# Substitutions in a minibinder against an ABM domain-containing protein

The target was an ABM domain-containing protein from bacteria.

Target sequence: MARIVVAGIVEFAPEVRDEALIKGKELIEGAYTEKGCIHYLWTADLNHPGRVVVYEEWECADDLEAHLKGEWYRNMFGHLAQFNIVGAETNKFRIDRKEPVYGKDGIATAYFTDENT

Starting binder sequence: QSERDEEIFEEMMSVFWKAQRIKNKNDGKLTPEQVKDFKSKLRVLLDKAKDNPDLQSILQQVISQLDQ

Backbone model:
């Protein structure tokens, strides 16, 4: 069963980005109650006014599918649409391997230990 | 939530992202004809959702955003 990561950006006008996130807090908390939700992060990018960075992690595709058909997802979209979404790019990633960037020796590496990349 | 409501929401999302894709190509703009066409499609969905106030509210917000 493959872990799914959803990651990307959603764009708003700079003057409404923070309000959209602050007023969406209960919807984010609601998504965390759903089966298989490991992370559900919608955060301000301080280097790009108006930009929200999205990071979600789901135990499997079926759990993400249930979220996408559920009320927390639907209500989140309706909430954000009030603030005029001006752009979005979000992708799903099927994770076959997850390894720490820093090994037990504390040294960062980009390379995975498996021989079948 | 009925299967009909799911279909309405999915069709709304399809319209929304199609409009966004066009805007991305056209310097953030839809033509007046495209705005009229997209609004017409969304108003059909609004009528189909008449028994679901939450879905109606979402649809009205999406329609409103096309004027931006």
């Amino acid at each position: 069963m493959a872990r799914i990561v959803v990651a990307g950006i959603v764009e708003f006008a700079p003057e409404v980005r923070d309000e959209a996130l602050i007023k969406g807090k209960e919807l984010i908390e609601g998504a965390y109650t759903e089966k298989g939700c490991i992370h559900y992060l919608w955060t301000a990018d301080l280097n790009h006014p108006g930009r929200v960075v999205v990071y979600e992690e789901w135990e499997c595709a079926d759990d993400l599918e249930a979220h996408l058909k559920g009320e927390w997802y639907r209500n989140m979209f309706g909430h954000l649409a009030q603030f005029n979404i001006v752009g979005a790019e979000t992708n799903k990633f099927r994770i076959d391997r997850k390894e720490p960037v820093y090994g037990k020796d504390g040294i960062a590496t980009a390379y995975f230990t498996d021989e079948n990349t | 939530q009925s299967e009909r409501d799911e279909e309405i929401f999915e069709e709304m999302m399809s319209v929304f992202w199609k409009a966004q894709r066009i805007k991305n190509k056209n310097d953030g703009k839809l033509t007046p004809e495209q705005v009229k066409d997209f609004k017409s499609k969304l108003r059909v969905l609004l009528d189909k959702a008449k028994d679901n106030p939450d879905l109606q509210s979402i649809l009205q917000q999406v329609i409103s955003q096309l004027d931006q």

All structures and changes in binding were predicted by computation, and none was confirmed by measurement.

## 1. E6L+M13W

Following E6L+M13W, the binder was predicted to hold the target less tightly than the starting design did. In the binder's first helix, Glu6 had rested against target Lys69, and Met13 against target Phe77. The candidate could not be placed reliably on the target, so its contacts were unknown. The bulky tryptophan may have crowded the interface, but its effect could not be separated from that of E6L. The starting design remained the running best.

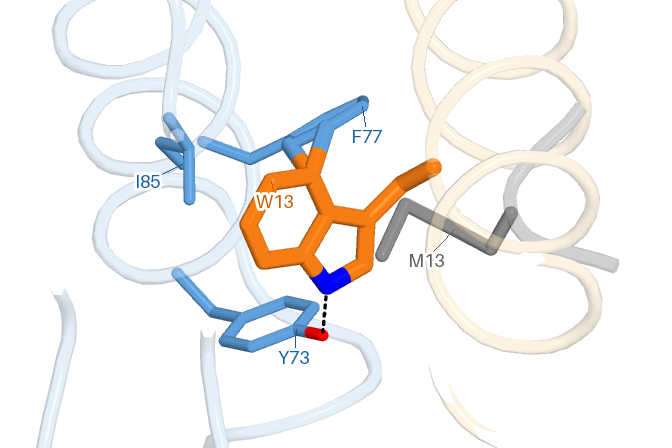
M13W near target Tyr73, Phe77 and Ile85, with the old side chain in gray, the new one in orange and target residues in blue. Each close-up shows one of several predicted models, with close polar atoms joined by dashes; the text goes by what most predictions agree on, which may be fewer bonds.

## 2. Q65N

Against the target, Q65N made for a better predicted binder. Gln65, in the binder's third helix, had hydrogen-bonded to the backbone of target Ala81 and leaned on target Asn84. Asparagine kept the backbone bond and formed a hydrogen bond with Asn84, suggesting that the shorter side chain placed its amide more favorably. Elsewhere, binder Met13, Phe16 and Trp17 gained contacts with target Tyr73, Ala81 and Phe77, respectively, while binder Ile58 and Val62 lost some packing. Q65N was carried forward.

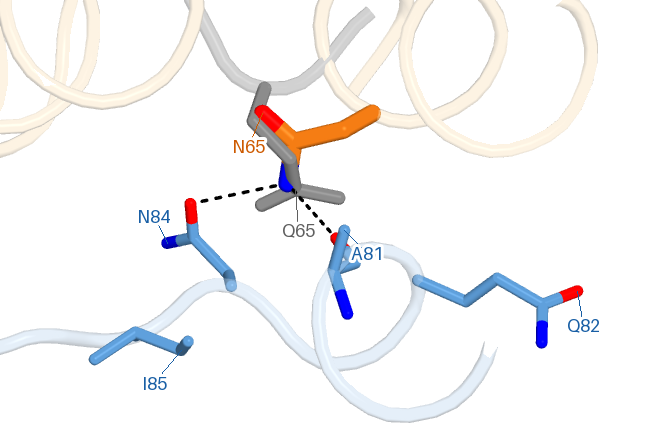
Q65N beside target Ala81, Gln82, Asn84 and Ile85.

## 3. M13Y

Next to the running best, the M13Y variant was predicted to bind worse. Binder Met13 had touched target Tyr73 and Phe77. Tyrosine reached only Phe77, and binder Trp17 lost its own contact with that ring. A rigid aromatic side chain probably fitted among these rings less easily than flexible methionine. The substitution was dropped.

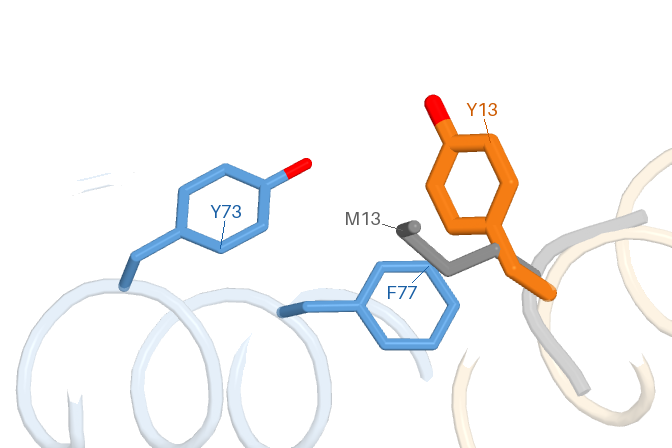
M13Y with target Tyr73 and Phe77.

## 4. Q20Y

Predicted affinity for Q20Y was severely compromised. Gln20, in the binder's first helix, had hydrogen-bonded to target Asn84 and to the backbone of target Ile85. With tyrosine there, no dependable bound arrangement emerged. A slender amide can both donate and accept hydrogen bonds along an exposed backbone, and a large phenol ring presumably could not reproduce that geometry. The binder kept Gln20.

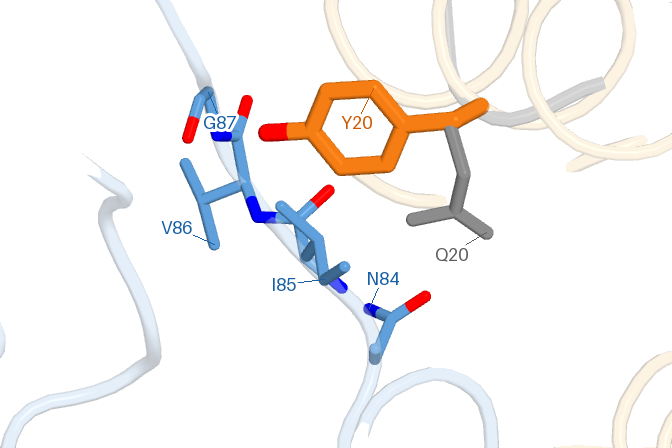
Q20Y laid onto the earlier design's pose, near target Asn84, Ile85, Val86 and Gly87.

## 5. F16V

Once F16V was in the sequence, computed affinity was far lower. From the binder's first helix, Phe16 had spanned a nonpolar patch formed by target Phe77, Ala81 and Ile85. The candidate's position on the target was too uncertain to read contacts from. Valine was probably too short to cover the patch, and its branching close to the backbone is also less suited to a helix. It was not adopted.

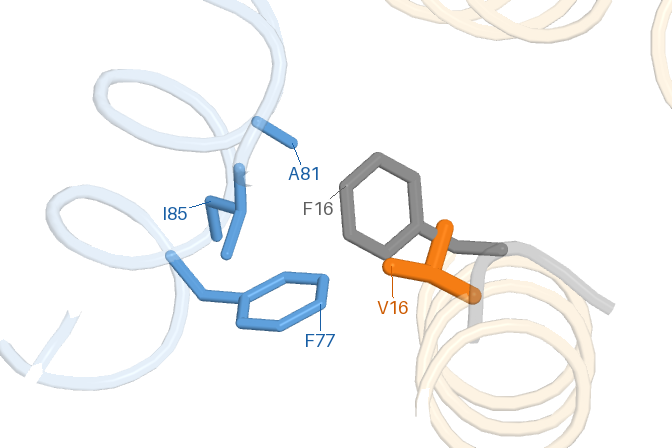
F16V facing target Phe77, Ala81 and Ile85.

## 6. F9L+F16I

The F9L+F16I variant lost a great deal of predicted affinity. Phe9, also in the binder's first helix, had lain against target Tyr73, Arg74 and Phe77, while binder Phe16 covered target Phe77, Ala81 and Ile85. Both replacements were hydrophobic, yet no trustworthy complex was obtained. Nonpolar character alone was apparently insufficient, although the loss could not be apportioned between the substitutions. Neither was kept.

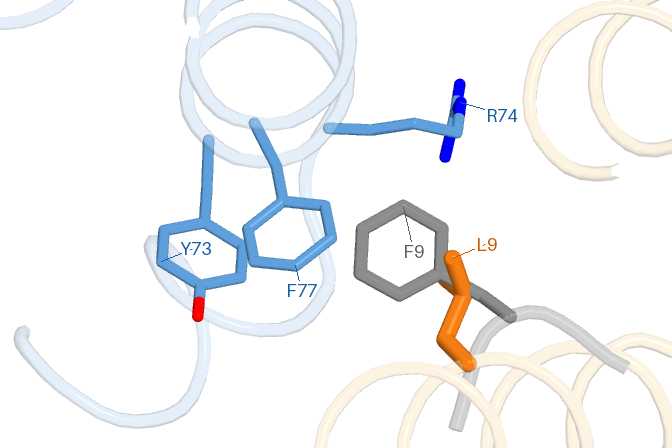
F9L with target Tyr73, Arg74 and Phe77.

## 7. Q61N

Following Q61N, the binder was expected to bind about as tightly as the running best. Gln61, in the binder's third helix, had touched target Gly78 and Gln82, whereas asparagine met target Ala81. The binder shifted, bringing its Gln20 against target Gly87 and its Ile58 against target Phe77 and Gly78. Binder Glu6, Met13 and Phe16 meanwhile parted from target Lys69, Tyr73 and Ala81, respectively. Gains and losses seemed to cancel, and the running best stood.

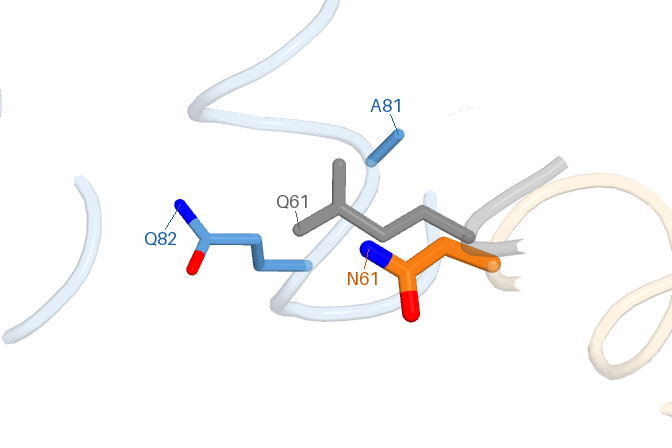
Q61N near target Ala81 and Gln82, with the old binder laid onto the new pose.

## 8. I58P

I58P made for a worse binder in the prediction. Ile58, in the binder's third helix, had rested on target Arg74, but proline only grazed target Gly78. The binder moved and gained polar contacts, including a salt bridge from its Glu10 to target Arg74. It also gave up packing, including that of its Phe9 on target Tyr73 and its Phe16 on target Ala81. Proline lacks a backbone amide hydrogen and may have distorted the helix. Isoleucine was retained.

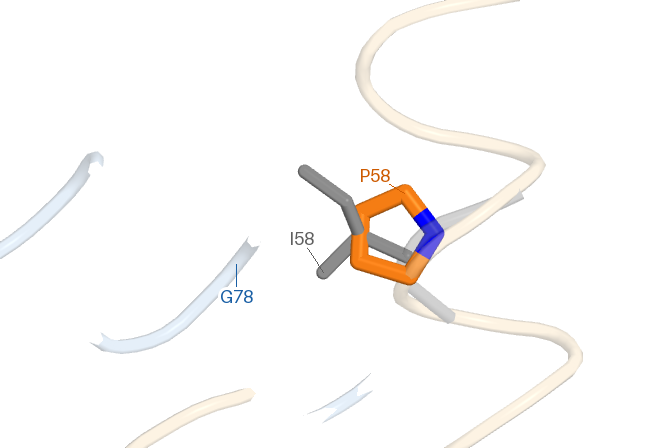
I58P near target Gly78, with the old binder superposed on the new pose.

## 9. V62A

Compared with the running best, the V62A variant was modelled as binding worse. Val62, in the binder's third helix, had only brushed target Phe77 and Ala81. Alanine settled against Phe77, and binder Ile58 and Asn65 also gained packing. In the first helix, however, binder Met13, Phe16 and Trp17 lost their respective contacts with target Tyr73, Ala81 and Phe77. Valine may have acted as a spacer that kept the first helix well seated, and it stayed.

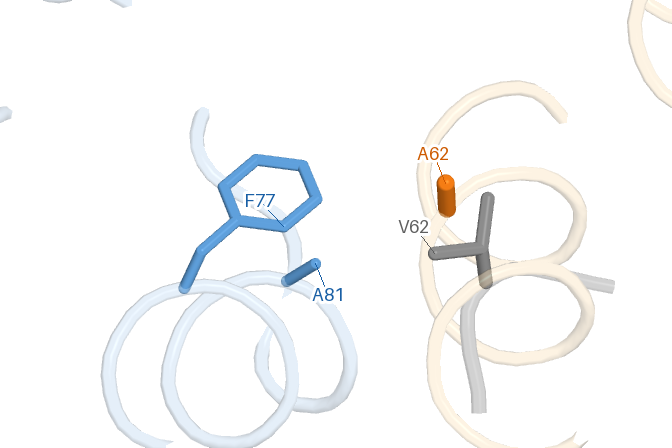
V62A beside target Phe77 and Ala81.

## 10. V35K

For V35K, predicted affinity was compromised. Position 35 lay in the binder's second helix, where neither valine nor lysine made lasting contact with the target. The hydrogen bond from binder Asn65 to the backbone of target Ala81 disappeared, but the contacts did not explain how this remote change acted. The candidate was set aside.

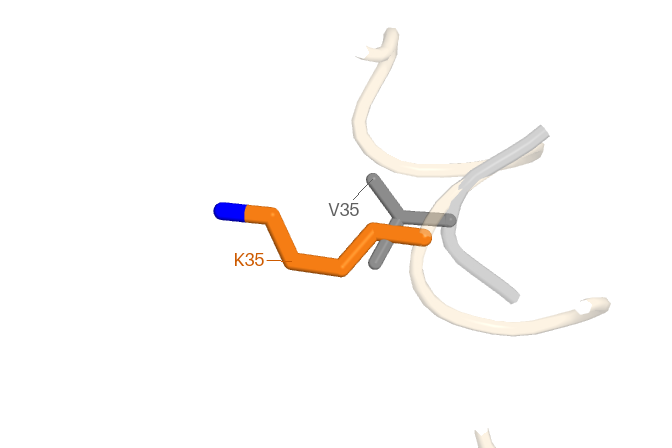
V35K, with no target residue close enough to be drawn.

## 11. N24L

With N24L in the sequence, predicted affinity was higher. Asn24, near the end of the binder's first helix, had touched target Val86 and hydrogen-bonded to its backbone. Leucine instead lay across target Ile9, Gly87 and Ala88, and burying this largely nonpolar strand surface plausibly outweighed the lost bond.

The binder also shifted. Its Glu10, Trp17 and Gln20 gained packing against target Lys69, Leu80 and Ile85, respectively, while its Glu6, Phe9 and Phe16 left target Lys69, Tyr73 and Ala81. N24L joined Q65N in the running best.

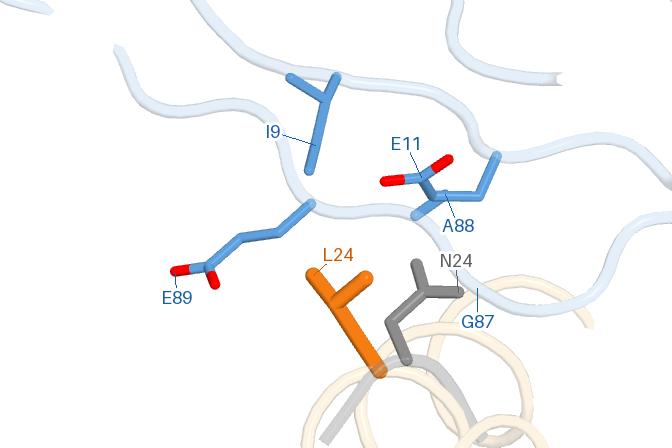
N24L with target Ile9, Glu11, Gly87, Ala88 and Glu89, the old binder laid onto the new pose.

## 12. M13T+F16Y

The M13T+F16Y variant gained predicted affinity. Both binder positions stayed against target Phe77, although position 13 let go of target Tyr73 and position 16 of target Ile85. New hydrogen bonds joined binder Trp17 to target Tyr73 and binder Gln20 to the backbone of target Gly87. Binder Glu10 lost touch with target Lys69, and binder Asn65 lost a hydrogen bond to the backbone of target Phe83.

The small threonine may have left room for binder Trp17, while tyrosine preserved the aromatic ring that valine and isoleucine had lacked. Neither substitution was tested alone, so the credit belonged to the pair, and both were carried forward.

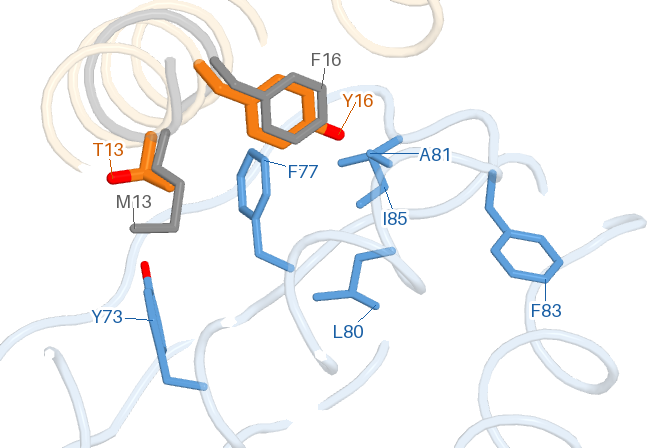
M13T+F16Y among target Tyr73, Phe77, Leu80, Ala81, Phe83 and Ile85.

## 13. Q61D

Following Q61D, the binder was predicted to hold the target more tightly. Binder Gln61 had by then touched only target Gln82, and aspartate kept that contact while adding target Ala81. The similarly sized asparagine had also reached Ala81, in an earlier background, without benefit. The negative charge or the changed surroundings may therefore have mattered, although no salt bridge appeared. Q61D entered the running best.

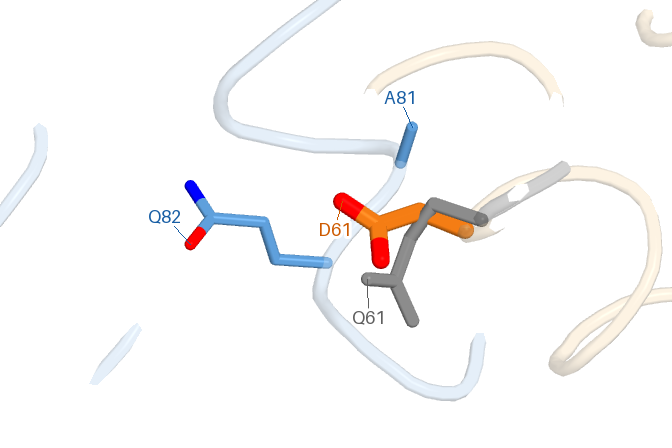
Q61D beside target Ala81 and Gln82.

## 14. K25Y+D27G

Against the target, K25Y+D27G made for an essentially unchanged binder by prediction. Neither Lys25, at the end of the binder's first helix, nor Asp27, in the following loop, had engaged the target steadily. Tyrosine leaned on target Glu89 and hydrogen-bonded to it, and binder Arg21 formed a salt bridge with the same residue. The glycine stayed clear of the target. The pair was not adopted.

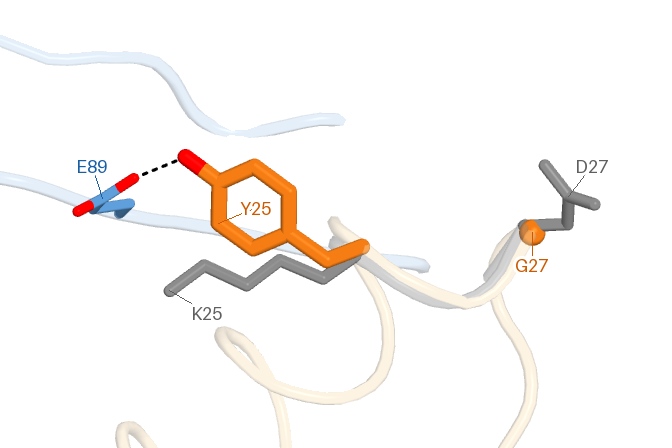
K25Y+D27G with target Glu89.

## 15. K25Y

Next to the running best, the variant with K25Y alone was predicted to bind about equally well. Binder Tyr25 and Arg21 made the same new contacts with target Glu89, which suggested that D27G had not been masking a gain. Polar contacts at the edge of an interface may only repay the cost of displacing water. The binder kept Lys25.

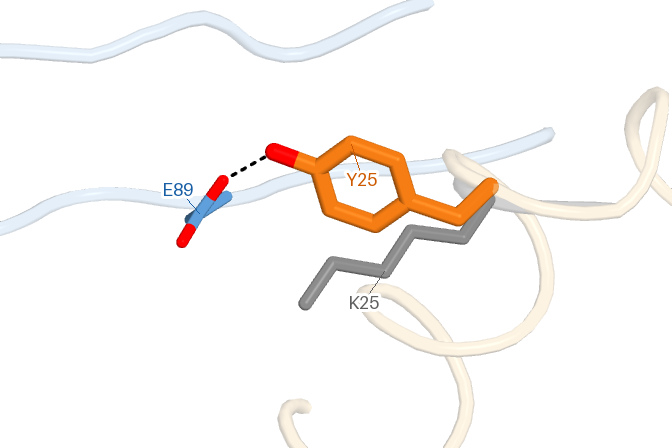
K25Y beside target Glu89.

## 16. E11A

Computed affinity for E11A was essentially unaltered. Although position 11 belonged to the binder's first helix, neither glutamate nor alanine touched the target consistently. This side chain appeared to contribute little to recognition, and the running best was left as it was.

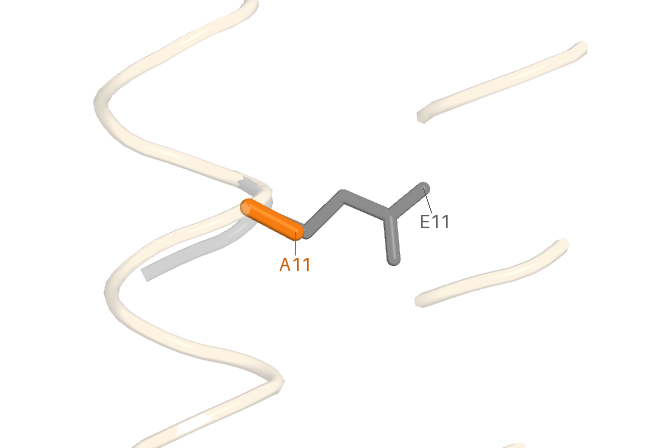
E11A, with no target residue near enough to appear.

## 17. F9N

Once F9N was in the sequence, expected affinity was lower. Binder Phe9 had covered target Tyr73, Arg74 and Phe77, whereas asparagine made only glancing contact with Arg74. A small polar amide probably could not replace the broad ring against this face of the target helix, a reading consistent with the earlier candidate containing F9L. Phenylalanine was retained.

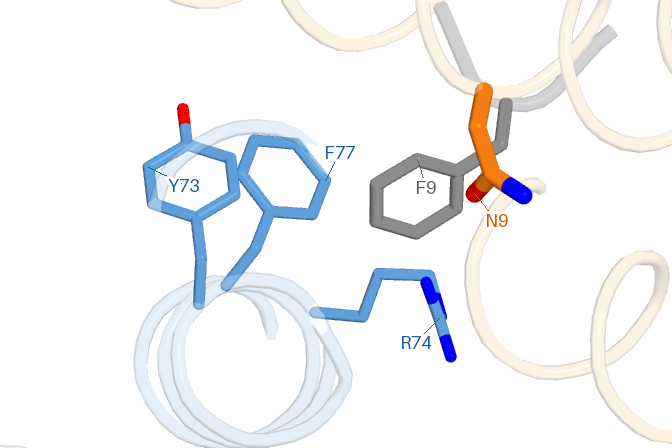
F9N facing target Tyr73, Arg74 and Phe77.

## The final design and what the target favors

The best design overall carried M13T+F16Y+N24L+Q61D+Q65N. It was predicted to bind far better than the starting design, and its interface was modelled with confidence.

Final binder sequence: QSERDEEIFEEMTSVYWKAQRIKLKNDGKLTPEQVKDFKSKLRVLLDKAKDNPDLQSILQDVISNLDQ

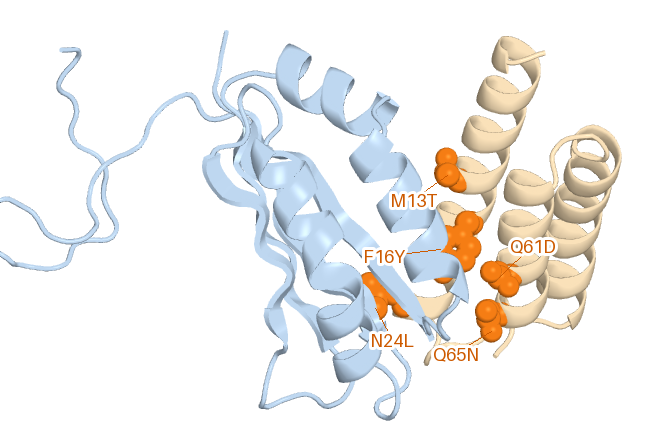
The whole final complex, with the target in pale blue, the binder in pale orange and side chains that differ from the start as orange spheres.

The predictions favored a binder that surrounded target Phe77, here with its Phe9, Met12, Thr13, Tyr16, Trp17, Ile58 and Val62. Aromatic rings were preferred at binder positions 9 and 16, and methionine or threonine at 13, the latter tested only alongside Tyr16. Along the target strand, the predictions favored glutamine at binder position 20 for hydrogen bonding to the backbone, and leucine at 24 to cover target Ile9, Gly87 and Ala88. Near target Ala81, short polar side chains did best: aspartate at binder position 61 and asparagine at 65.

The predictions argued against large rings at binder positions 13 and 20, removal of the rings at 9 and 16, proline at 58, alanine at 62 and lysine at 35. Extra polar contacts with target Glu89 brought no clear predicted benefit.